# Editing a minibinder against a bacterial AIG2-like protein

The target is a bacterial gamma-glutamylcyclotransferase AIG2-like domain-containing protein, possibly just one domain of it: MSLKIFSYGTLQKSKFTRGKEVKPGTLTGAYEIMSGNFPLLQEMYKGTNVISGLLFEVTQDEINEIDDYENMPHFFKRQEKEIVLEDGTKATAWVYLLNEQIG

The starting design is a 63-residue minibinder: SMSVEDLIEHARFVKDLIRELRGDERYPSLRRAAKDFLRYLIAKIRAQAPDISGELIRDLENV

Backbone model:
Amino acid sequence: MSLKIFSYGTLQKSKFTRGKEVKPGTLTGAYEIMSGNFPLLQEMYKGTNVISGLLFEVTQDEINEIDDYENMPHFFKRQEKEIVLEDGTKATAWVYLLNEQIG
Amino acid sequence: SMSVEDLIEHARFVKDLIRELRGDERYPSLRRAAKDFLRYLIAKIRAQAPDISGELIRDLENV
Repeated sequence: MSLKIFSYGTLQKSKFTRGKEVKPGTLTGAYEIMSGNFPLLQEMYKGTNVISGLLFEVTQDEINEIDDYENMPHFFKRQEKEIVLEDGTKATAWVYLLNEQIG
Repeated sequence: SMSVEDLIEHARFVKDLIRELRGDERYPSLRRAAKDFLRYLIAKIRAQAPDISGELIRDLENV
């Protein structure tokens, strides 16, 4: 099965993107990014923002590694979201965001 | 698998977040959770590199 990650943060310059095709895209919805050097995506009650990032494919082994790296599900959780690519096509990708019990 | 250098870099991002949140009354739970996350990363670093510099660990913990 093909798995996709949309990264707005530090995964963009990680081993998981190295040597892969990355596609610019956006996530739109009730979200905010906090912190400059360690971007954290937070789900908000209302509002609309456009979050820019990169979409790339991963294997199941890679997503298991990223889960461990991001301390999922404790600090980050992940959810599938619809991403709009630069060419206007849509893709579903996993997005890591702040666990709501924290915020 | 993640290298020790990758884990150290990630831990530094978390350390910087904890320091950025010093005195910020809007996010007390986030600062506590980030400290737990840092502890988690340091444990992984120690497990993967048992001979890691104590000075490096103390620097990471200086939040």

Two binder helices cover most of the site. Helix 1 lies against target T10, F38, L40 and Y69. Helix 2 runs from a hydrophobic patch of target M34, L40, F75, L98 and I102, past target N71, to the acidic target D68. The binder's N-terminal loop meets target K15 and E65.

Every structure here is modeled, and every statement about binding is a prediction from those models rather than a measurement. Each design is made from, and compared with, the best so far, called the template.

## L17→I + F37→A

Compared with the template, L17→I + F37→A produces far looser predicted binding. In the template, binder L17 rests on target F38 and L40, while binder F37 sits among target F38, E70, N71 and F75. The edited binder cannot be placed reliably. Removing the ring probably leaves a cavity, though the branching of isoleucine may also matter.

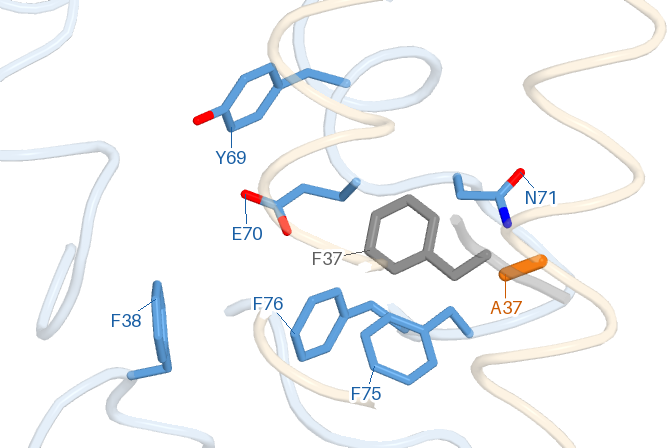
Binder F37→A near target F38, N71 and F75, with the old side chain gray, the new one orange and target residues blue. The close-ups each come from a single predicted structure, whose polar contacts are dashed; only those that persist from model to model count as bonds in the text.

## F37→V + Y40→S

Under F37→V + Y40→S, predicted affinity moves sharply downward. Template Y40 hydrogen-bonds to the side chain and backbone of target D68 and leans on target N71. There is no dependable model of the new contacts, but shrinking aromatics on successive turns plausibly leaves helix 2 unable to reach the surface.

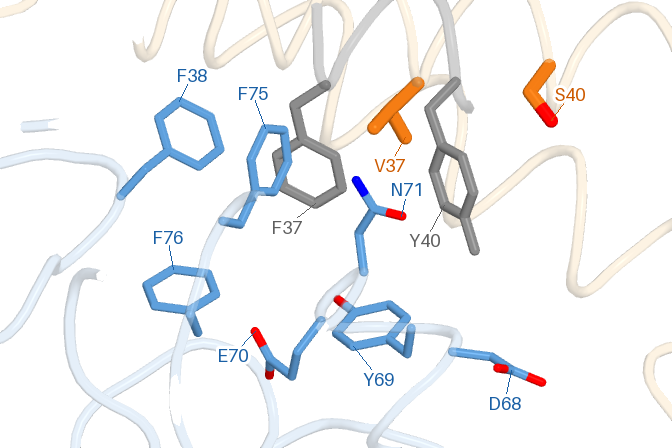
Binder F37→V + Y40→S beside target F38, D68, N71 and F75.

## D6→E + Y40→R

With D6→E + Y40→R, predicted affinity stays about where it was. Binder position 6 only grazes target K15 and Y69 with either acid. Binder R40 gives up the tyrosine's bonds to target D68, but hydrogen-bonds to target N71 and reaches target H74. This looks like an even trade, and the template stands.

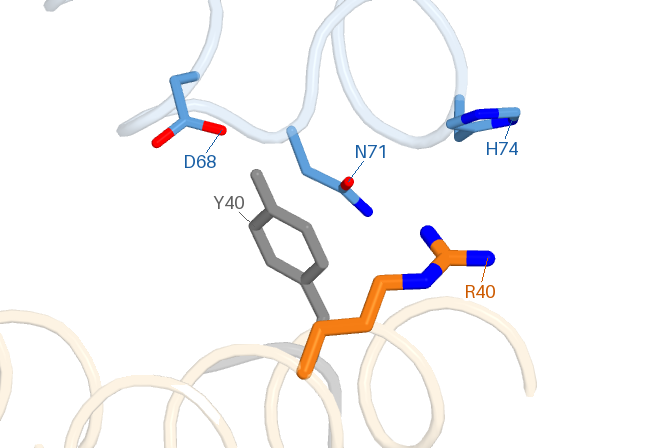
Binder Y40→R with target D68, N71 and H74.

## E20→M + L30→W

Following E20→M + L30→W, the complex is predicted to be far less stable, and no trustworthy arrangement emerges. Template L30 nestles among target M34, L40, F75, L98 and I102, where tryptophan may be too bulky. Methionine also cannot reproduce the hydrogen bond from binder E20 to target S35.

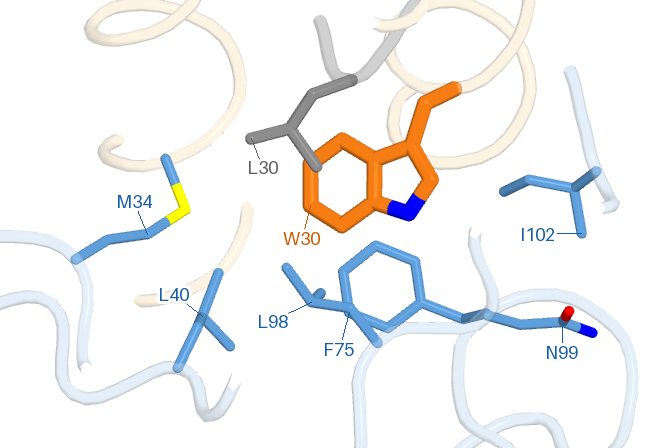
Binder L30→W among target M34, L40, F75, L98 and I102.

## M2→W + A34→L

Relative to the template, M2→W + A34→L gives much looser predicted binding. Template M2 lies against target K15, F16 and Y69, and binder A34 just brushes target F75. Either larger side chain could crowd the interface, but the new model is too uncertain to show it.

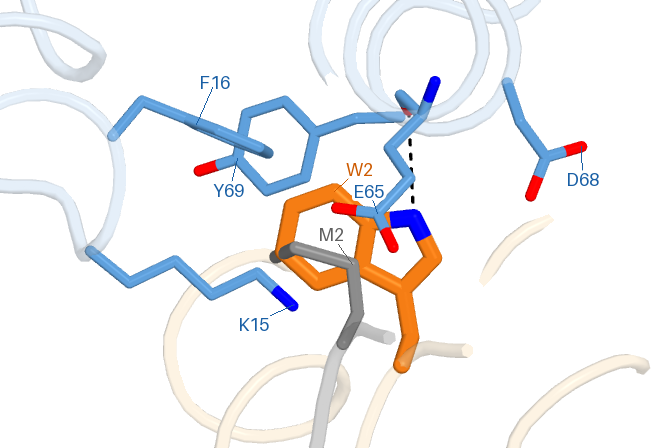
Binder M2→W near target K15, F16, E65 and Y69.

## F13→K + A33→R

Under F13→K + A33→R, computed affinity hardly moves. Binder K13 keeps the phenylalanine's contact with target F38 but loses target T10. Binder R33 stays on target F75 and exchanges target I102 for hydrogen bonds to the backbone of target H74 and N99. Binder L30 meanwhile loses target L40 and I102, perhaps cancelling that gain. Neither edit is kept.

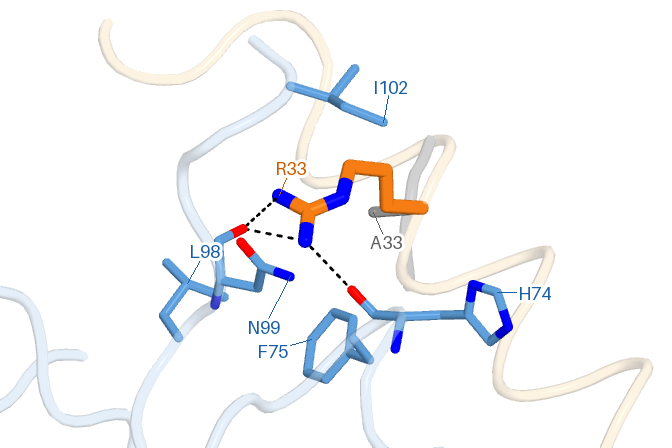
Binder A33→R with target H74, F75, N99 and I102.

## E20→Y + L41→M

With E20→Y + L41→M, predicted affinity falls. Binder position 20 swaps its hydrogen bond to target S35 for contact with target F38, while position 41 remains marginal. Binder D16 also gains that ring, but binder H10, V14 and F37 lose it, suggesting that the packing around it is disturbed.

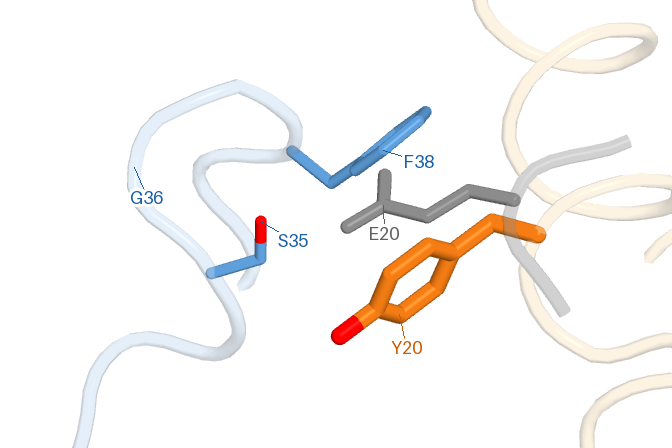
Binder E20→Y beside target S35, G36 and F38.

## M2→A + F37→E

Following M2→A + F37→E, the modeled complex is far less stable, with no reliable geometry. Glutamate would put a charge where binder F37 meets target F38 and F75, next to the like-charged target E70. That is probably costly, and alanine also removes most of the binder M2 side chain that covers target K15, F16 and Y69.

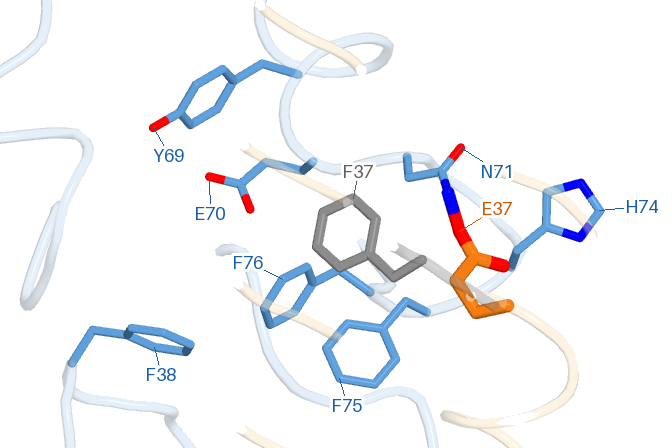
Binder F37→E among target F38, E70, N71 and F75.

## H10→R + L30→Q

Against the template, H10→R + L30→Q produces roughly equivalent predicted binding. Binder H10 hydrogen-bonds to target Y69 and E70; arginine bonds to target T10 and the Y69 backbone and forms a salt bridge with E70. Binder Q30, however, retains only target M34 and L98 of the hydrophobic patch. Gain and loss may offset each other, and the template is unchanged.

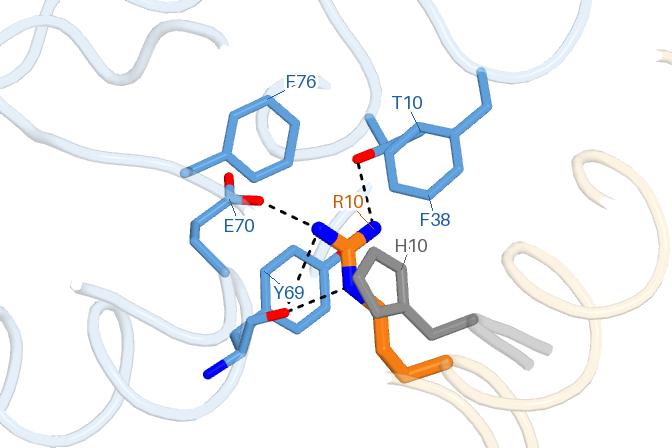
Binder H10→R with target T10, F38, Y69 and E70.

## F13→R + L17→E

Under F13→R + L17→E, predicted affinity moves downward. Binder R13 keeps target T10 but leaves target F38, and binder E17 loses target L40 while gaining a hydrogen bond to target S35. Charged side chains seem a poor substitute for this hydrophobic cover.

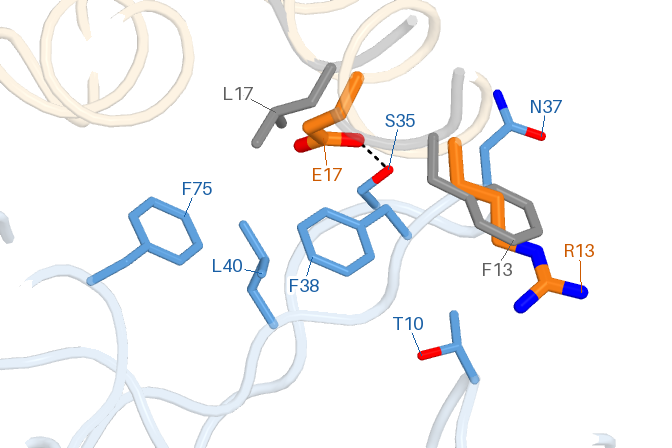
Binder F13→R + L17→E near target T10, S35, F38 and L40.

## L17→E

With L17→E alone, predicted affinity also falls, so this edit is harmful by itself. Binder E17 again touches target F38 and bonds to target S35, but lacks the leucine's contact with target L40. The hydrogen bond probably cannot repay the lost packing and the cost of stripping water from a carboxylate.

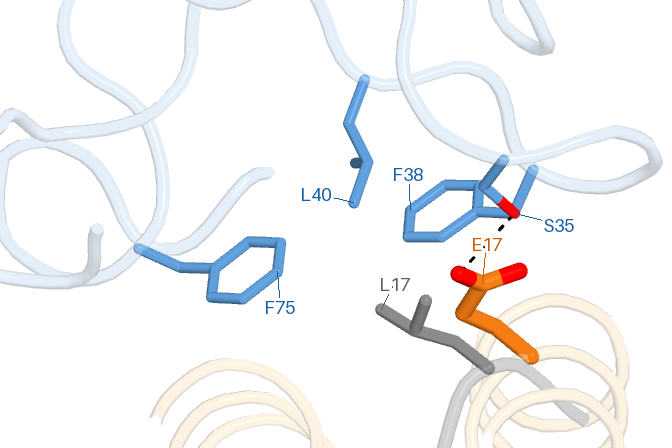
Binder L17→E beside target S35, F38 and L40.

## D6→I + L30→V

Following D6→I + L30→V, the complex is predicted to be about equally stable. The shorter binder V30 holds only target M34 and I102, but binder I6 now rests on target Y69, and binder A34 on target F75. The new packing may compensate, and neither edit is carried forward.

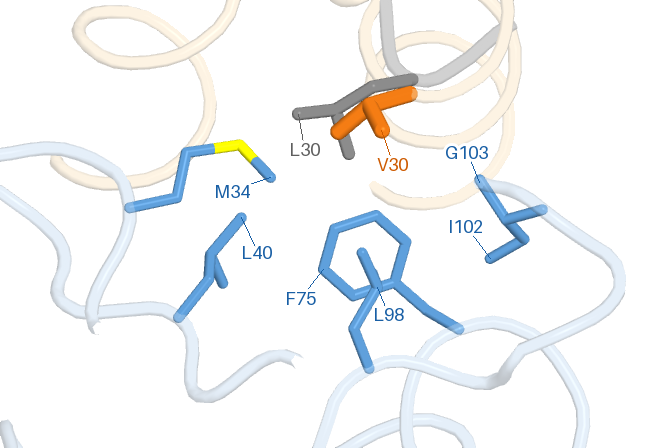
Binder L30→V among target M34, L40, L98 and I102.

## F13→A + L30→F

Compared with the template, F13→A + L30→F yields looser predicted binding. Binder A13 loses target T10 and scarcely reaches target F38. Binder F30 keeps target M34 and L98 and picks up Q42, but leaves L40, F75 and I102, as though the ring cannot settle where leucine does. Either edit could be responsible.

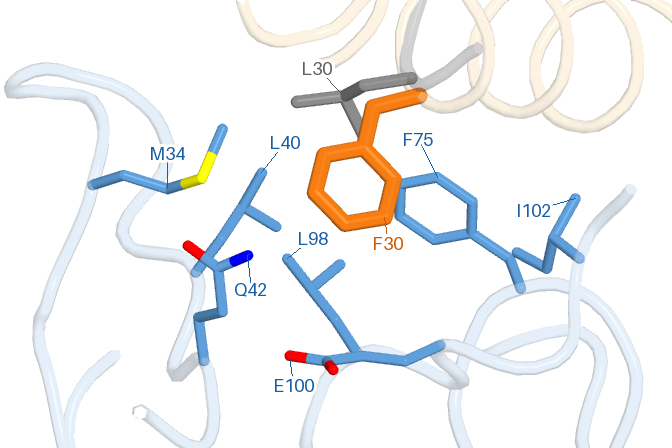
Binder L30→F with target M34, Q42, F75 and L98.

## A33→E + F37→Y

Under A33→E + F37→Y, computed affinity drops steeply, and the binder's placement becomes uncertain. Template A33 sits against target F75 and I102, unfriendly surroundings for an acid. The space around binder F37 may also have no room for a hydroxyl, but this pair cannot separate the two explanations.

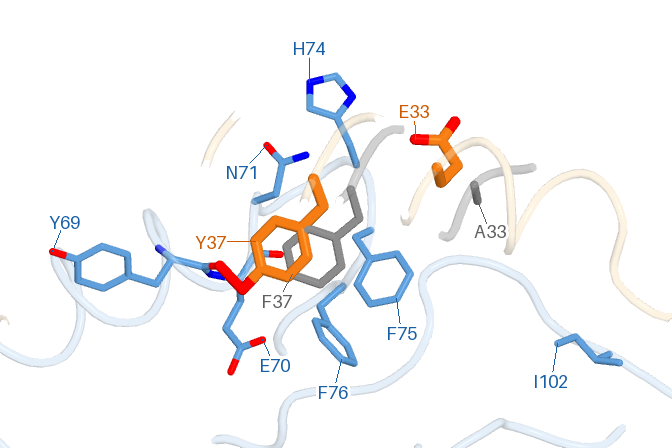
Binder A33→E + F37→Y near target E70, N71, F75 and I102.

## H10→R + S29→N

With H10→R + S29→N, predicted affinity rises, and this design becomes the template. Binder R10 again bonds to target T10 and turns a hydrogen bond with target E70 into a salt bridge, this time with binder L30 intact. Binder N29 settles against target I102, which serine only skims. Together these gains apparently outweigh the loss of bonds from binder Y40 and K44 to the target D68 side chain.

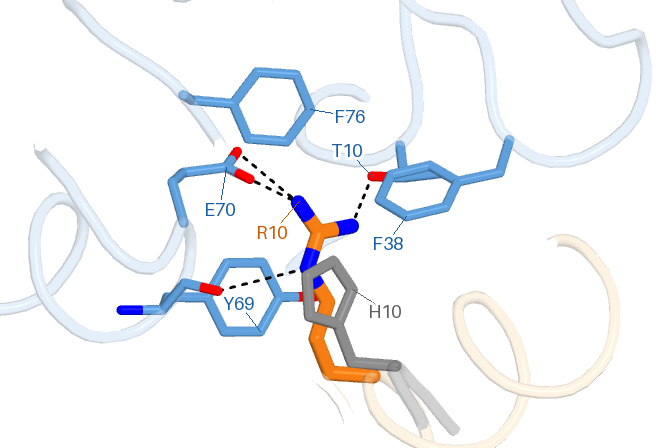
Binder H10→R beside target T10, F38, Y69 and E70.

## F13→I + I18→V

Following F13→I + I18→V, the modeled complex is more stable, and both edits join the template. Binder F13 touches target T10, N37 and F38 in the outgoing template, whereas I13 keeps only F38. Binder position 18 has no lasting target contact before or after. The contacts do not explain this gain.

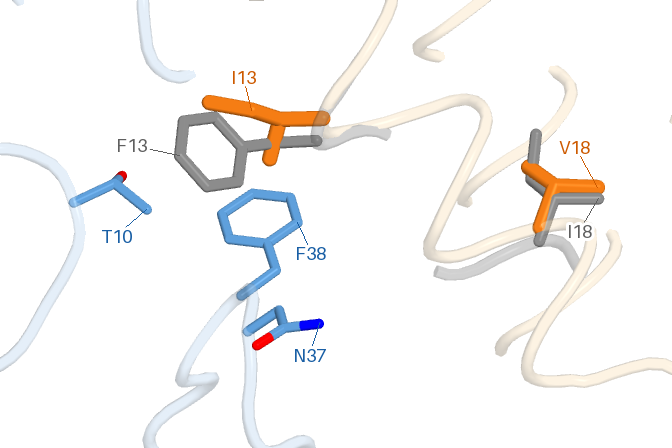
Binder F13→I + I18→V with target T10, N37 and F38.

## D6→K + K44→T

Set against this template, D6→K + K44→T produces far looser predicted binding, with no credible docked structure. Binder D6 by now forms a salt bridge with target K15, so lysine would likely turn attraction into repulsion. Binder K44 only grazes target D68, and threonine would be shorter and uncharged.

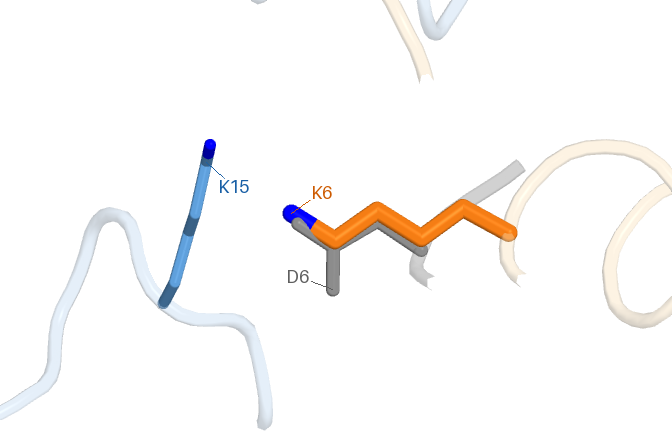
Binder D6→K next to target K15.

## K44→R

Under K44→R, predicted affinity moves upward, and the edit is kept. Binder R44 forms the salt bridge with target D68 that the template's lysine no longer makes, plausibly through its longer reach and broad guanidinium group. Elsewhere, binder D6 gains packing against target K15, and binder R10 adds a hydrogen bond to target Y69.

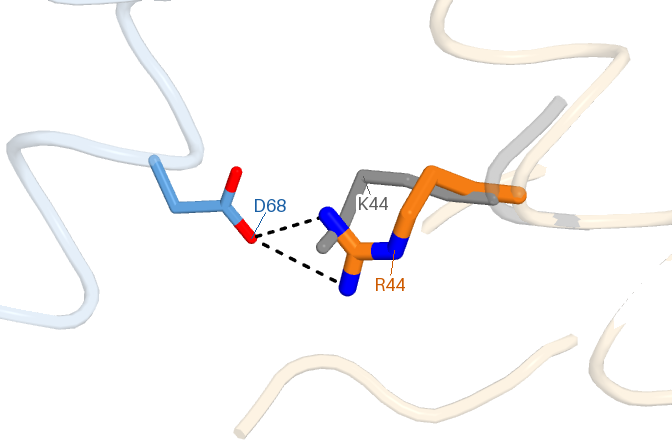
Binder K44→R next to target D68.

## H10→R + F13→I + I18→V + S29→N + K44→R

The best design carries these five edits and is predicted to bind far better than the start, with a confidently modeled interface: SMSVEDLIERARIVKDLVRELRGDERYPNLRRAAKDFLRYLIARIRAQAPDISGELIRDLENV

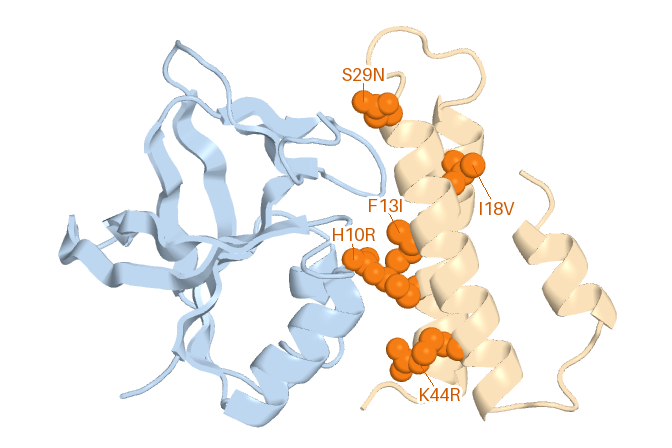
The final complex, with the target pale blue, the binder pale orange and side chains that differ from the start as orange spheres.

The predictions favor a hydrophobic center flanked by complementary charges. In the center, binder I13 and L17 cover target F38, binder L30 fills the patch around target M34 and L98, and binder A33 and F37 meet target F75. Phenylalanine is the safest choice at 37, since every replacement fares far worse, although each comes with a second edit. At 30, valine and glutamine are tolerated in their pairings, while both designs with aromatics lose ground.

Around that center, the models favor binder arginines at 10 and 44, facing target E70 and D68, and an acid at 6, facing target K15, though isoleucine at 6 is tolerated in an early pairing. Binder M2 on target Y69, N29 on target I102 and Y40 bonded to target D68 line the rim. The predictions argue directly against glutamate at binder position 17 and, from paired edits only, against lysine at 6, alanine at 13, an acid at 33, and replacing M2 or E20 with the residues tried here.